Scientist: The surface this minibinder covers on its target, a MORN repeat protein from the Terrabacteria group, is a spread of strands and loops mixing charged and hydrophobic side chains.

The target is: MIRVDEDDLDSEPYGPVLHREKPFTGETEDRLPDGTLVSRTTYVNGLPDGPEKEWYNDGSLRSEGQFQRGVPVGVQRTWNPDGNLVREIEFSDGGRVLHRRGFDTAGNVLWEDAG

The starting binder is: MKNADVIAPQPSFARNMRKLRKSVVEGKVPKERAKKIAKGLVKRYGLSYKDALEIILEEIESYFEGKKRFLSEPALEALRKLEEFIEREKELHR

Colleague: Every structure and binding effect here is inferred by computation, not measured.

Scientist: Is N3→Y/D5→E/S12→N favourable or unfavourable for binding?

Colleague: Neither; it looks neutral in the predictions, so the starting design stays. The binder's opening loop loses N3's hydrogen bond to target R100, but E5 in helix 1 preserves the salt bridge to that arginine. N12, like serine, rests against target Y14.

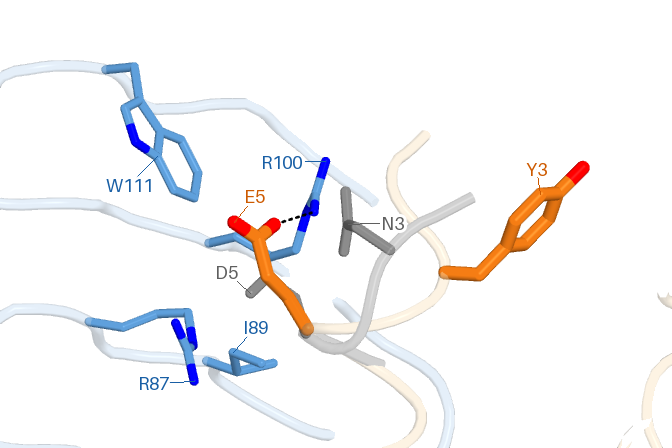
D5→E/N3→Y near target R87, R100 and W111, with old side chains gray, new ones orange and target residues blue. Only one of the repeated predictions is pictured each time, with dashes for its possible hydrogen bonds; a bond that most other predictions lack is treated as absent in the text.

Scientist: Which direction does binding move with P9→A/F70→L?

Colleague: Sharply upward in the predictions, making this candidate the best design so far. In helix 1, alanine keeps proline's contact with target F91 but leaves Q76. Loop residue L70 reaches target N57 as well as D58. Removing proline may ease the helix, though neither edit is isolated.

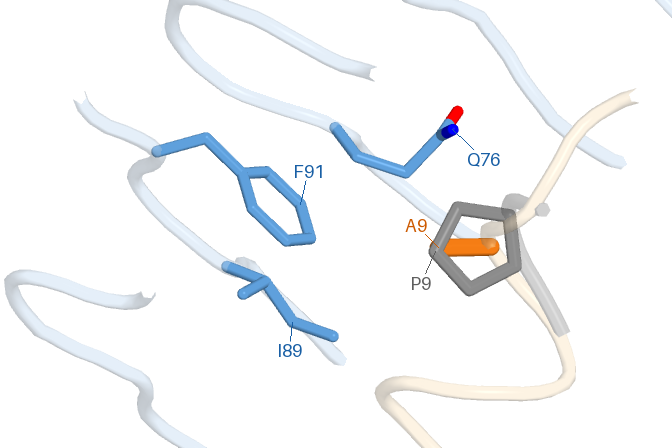
P9→A beside target Q76, I89 and F91.

Scientist: Would P11→L/N16→L/I37→D hurt how the binder sticks?

Colleague: Yes, it's predicted to hurt badly, and is dropped. In helix 2, P11 sits against target P48 and F67, whereas leucine only grazes F67. L16 gains contact with target Y14, which D37 hardly reaches. Charging a hydrophobic position might also unsettle helix 3.

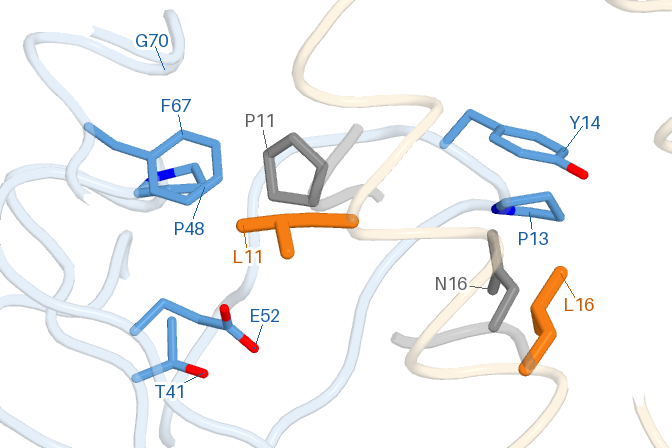
P11→L/N16→L near target Y14, P48 and F67.

Scientist: How does P11→L/N16→F rate for binding?

Colleague: Unfavourable, as modelled, so it's set aside. Here L11 keeps target P48 and F67 and adds Y43 and E52, while F16 meets target P13 and Y14. Binder Q10 and R18 lose packing, so the added bulk may disturb the fit elsewhere.

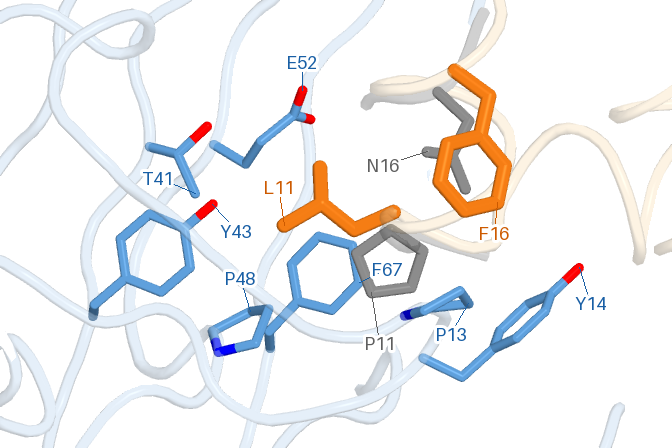
P11→L/N16→F among target P13, Y14, Y43, P48 and F67.

Scientist: Where does R44→M/F64→Y take binding?

Colleague: Nowhere; the prediction stays flat, and neither edit is kept. In helix 3, methionine lies against target Y14 as arginine does, suggesting that this contact needs no charge. Position 64, in helix 4, only brushes target N57 either way.

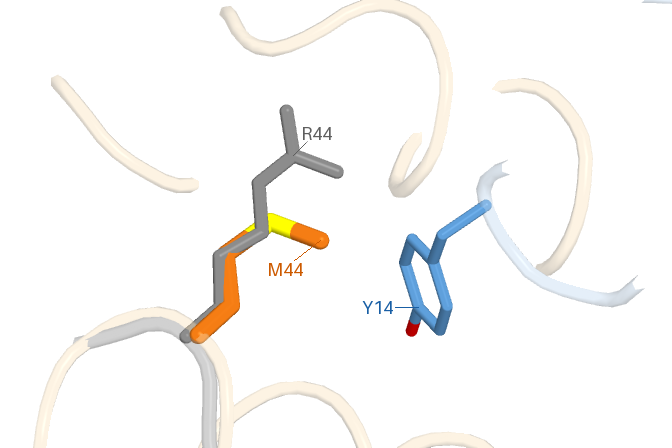
R44→M beside target Y14.

Scientist: Would N16→M/K36→E weaken binding?

Colleague: No, it's expected to help, actually, and both edits carry forward. N16 has no stable contact, while methionine settles against target P13 and Y14. Position 36, in helix 3, goes from skimming that proline to resting on it. A flexible hydrophobic chain plausibly suits those rings, but either edit could be responsible.

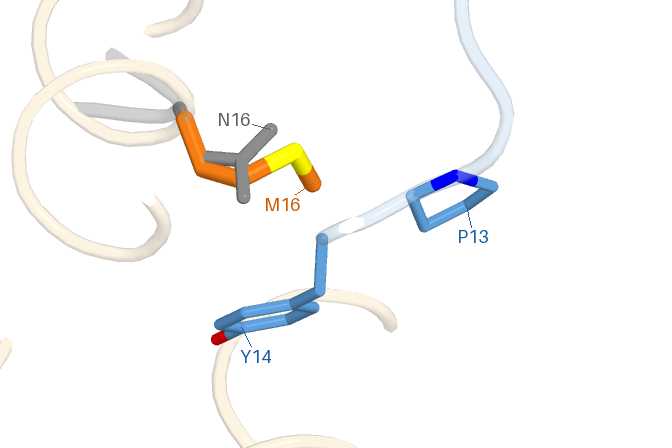
N16→M beside target P13 and Y14.

Scientist: Is D5→F/R44→A favourable or unfavourable?

Colleague: Unfavourable by prediction, so it's discarded. F5 contacts target R87 and W111 but cannot replace aspartate's salt bridge to R100. Alanine at 44 no longer reaches target Y14. Either loss may outweigh the new salt bridges elsewhere.

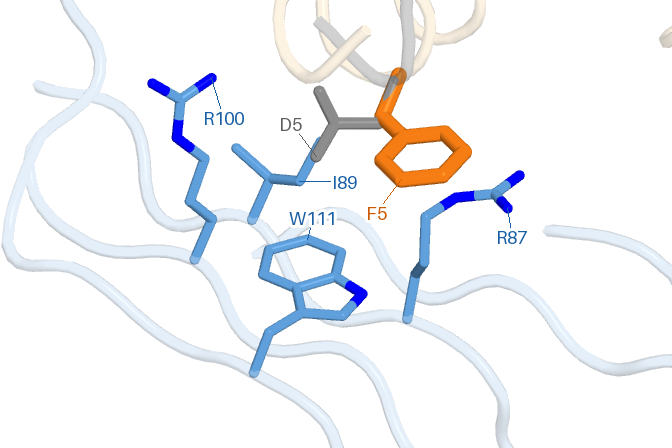
D5→F among target R87, I89, R100 and W111.

Scientist: Which way does binding go with M16→F/R18→Y/E36→W?

Colleague: Steeply downward, as computed; the best design so far stands. R18, in helix 2, forms salt bridges with target E52 and E54 and a hydrogen bond with S39. Tyrosine instead lies against target E6, D30 and V38, probably a poor exchange on an acidic patch. F16 also loses target P13, which W36 still contacts, so the blame may be shared.

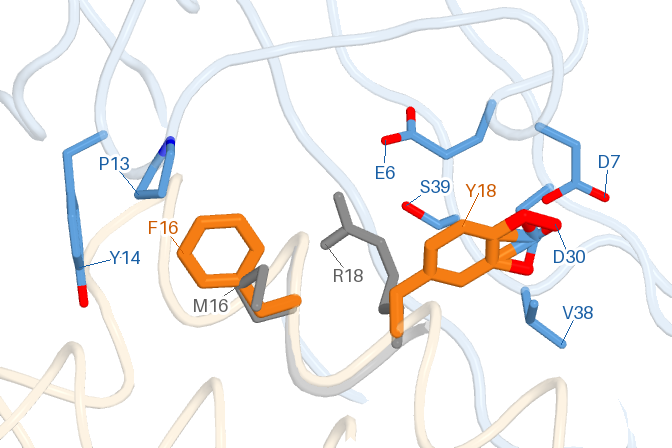
R18→Y/M16→F near target E6, Y14, D30, V38 and S39.

Scientist: Would A14→K/E26→K/R33→L hurt the binder's hold?

Colleague: No, it's predicted to help, and this becomes the best design so far. In helix 2, A14 scarcely reaches target E54, whereas lysine pairs with E52 and E54 and hydrogen-bonds to S63. K26 still rests on target P33, and position 33 of the binder has no lasting contact before or after. Charge matching at 14 is the likeliest explanation, though it isn't isolated.

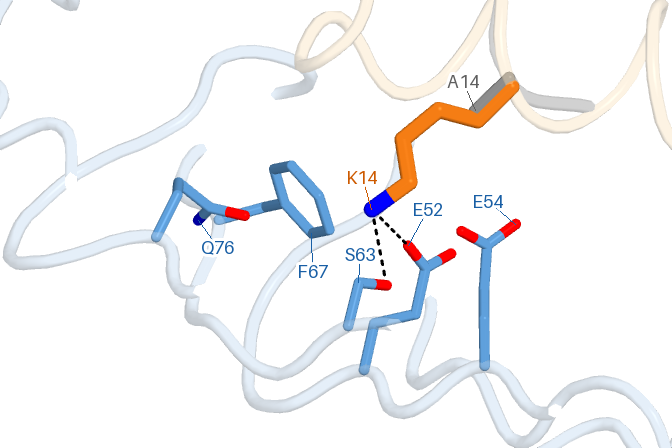
A14→K near target E52, E54 and S63.

Scientist: Does R15→L/R21→Y count for or against binding?

Colleague: Against, in the predictions, so it isn't kept. Both sit in helix 2. Leucine touches target E6 but forfeits R15's salt bridge there and its hydrogen bond to target S11. Y21 removes a like-charge encounter with target R62, yet any relief seems insufficient, and binder K22 and Y63 lose hydrogen bonds too.

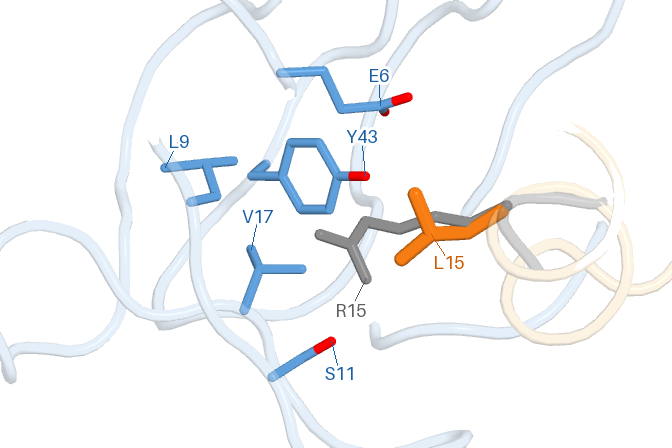
R15→L near target E6, S11 and V17.

Scientist: Which direction does Q10→E/Y63→F push binding?

Colleague: Downward, as modelled, and both are dropped. In helix 4, phenylalanine retains tyrosine's packing against target Y56, N57 and R62, but without the hydroxyl it loses hydrogen bonds to the target backbone at W55 and N57. Loop residue 10 also leaves target P72.

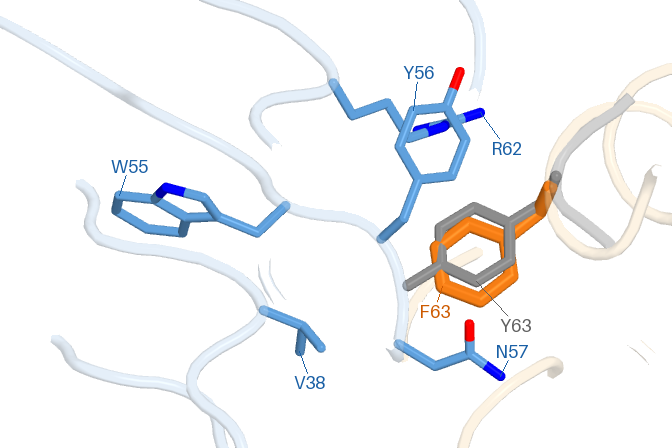
Y63→F among target W55, Y56, N57 and R62.

Scientist: Would S12→V/Y63→M hurt?

Colleague: Yes, it's expected to, so nothing carries forward. V12 keeps serine's contact with target Y14. M63 loses those same backbone hydrogen bonds and only skims target Y56 and R62. Both replacements point toward a role for tyrosine's hydroxyl, though each comes with another edit.

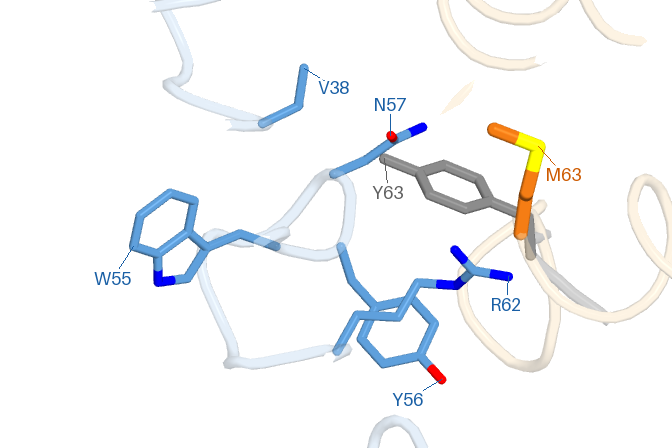
Y63→M near target W55, Y56, N57 and R62.

Scientist: Is D5→A/K14→V favourable or not?

Colleague: It's predicted to be strongly unfavourable, and is rejected. A5 still touches target R87, and V14 target E54, but the salt bridges from both positions vanish, along with the hydrogen bond to target S63. Losing charge pairing at separate patches may explain the size of the fall.

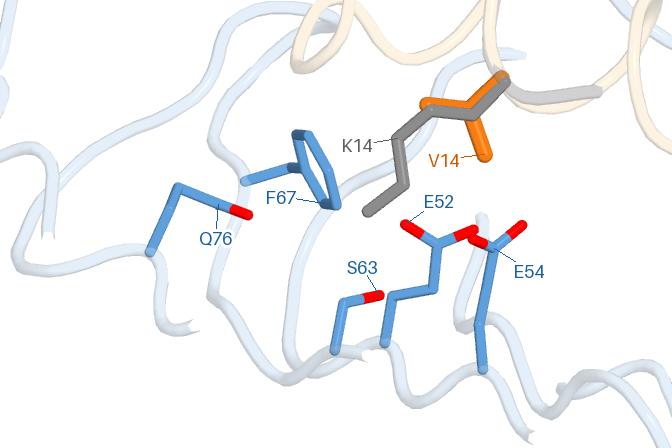
K14→V near target E52, E54 and S63.

Scientist: How does binding shift with F13→W/M16→E/R44→A?

Colleague: Downward in the predictions, so this candidate is left behind. Binder F13, in helix 2, grazes target Y14, while M16 and R44 press against it. None of their replacements holds a stable contact. Glutamate probably suits the target's P13 and Y14 rings less than methionine does.

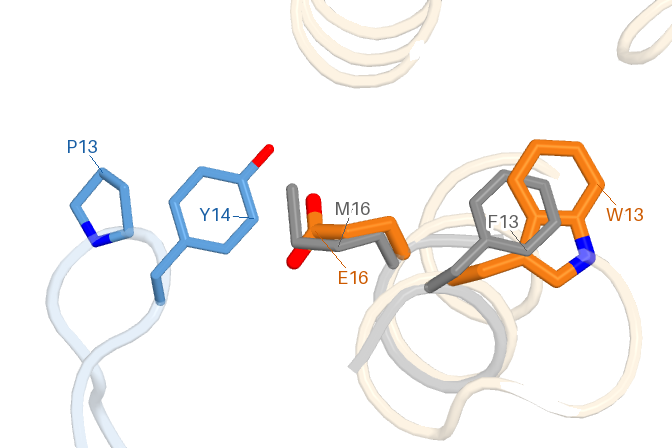
M16→E/F13→W near target P13 and Y14.

Scientist: Would Q10→A/G40→A loosen the binder's grip?

Colleague: Yes, that's the prediction, so neither stays. A40, in helix 3, gains contact with target P13, but A10 gives up target P72, and helix 1 loses contacts with target F91 and V97. Glutamine may help seat that stretch.

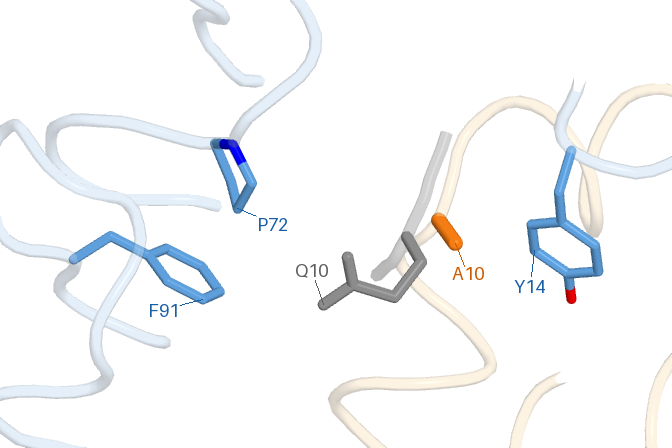
Q10→A near target Y14, P72 and F91.

Scientist: Is S12→R/K67→R favourable or unfavourable?

Colleague: Neither; it's computed to be about neutral and isn't adopted. R12 stays against target Y14. Loop residue R67 keeps lysine's salt bridge to target D58, adding another to D82 and a hydrogen bond to P81's backbone. Binder R18 meanwhile loses its pairing with target E6, perhaps offsetting those gains.

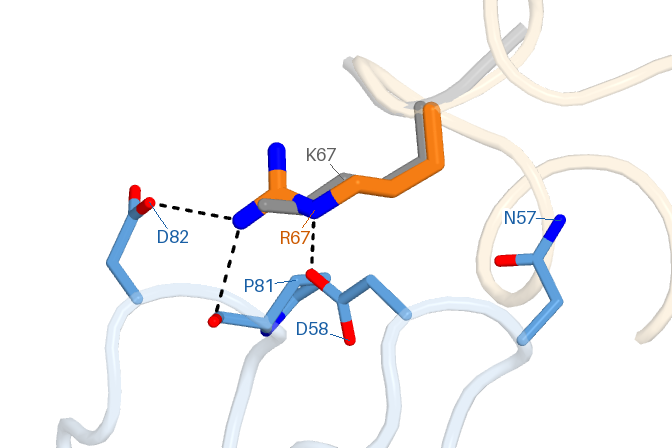
K67→R near target D58, P81 and D82.

Scientist: Which design comes out best overall?

Colleague: The one carrying P9→A/A14→K/N16→M/E26→K/R33→L/K36→E/F70→L, predicted to bind far better than the start, with a confidently modelled interface.

Its sequence is: MKNADVIAAQPSFKRMMRKLRKSVVKGKVPKELAKEIAKGLVKRYGLSYKDALEIILEEIESYFEGKKRLLSEPALEALRKLEEFIEREKELHR

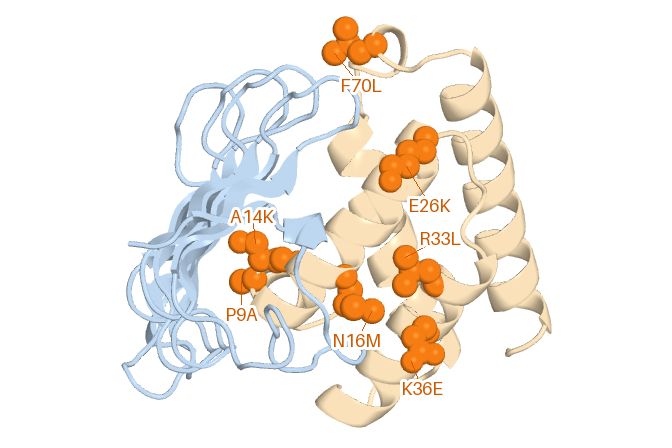
The final complex, with the target pale blue, the binder pale orange and side chains that differ from the start as orange spheres.

Scientist: So what does this target want from a binder?

Colleague: Because the edits come in groups, each preference is an inference. The predictions favour positive side chains at binder positions 14, 15 and 18, facing target E6, D30, E52 and E54, and an acid at 5 for target R100. They favour methionine at 16 and a long side chain at 44 against target Y14, plus tyrosine at 63 to bond with the target backbone. Alanine at 9, glutamine at 10 and proline at 11 appear to suit target F91, P72 and F67 respectively, while binder position 12 seems tolerant. They argue against exchanging salt bridges for hydrophobic contacts, putting leucine at 11, or placing an acid at 16 or 37.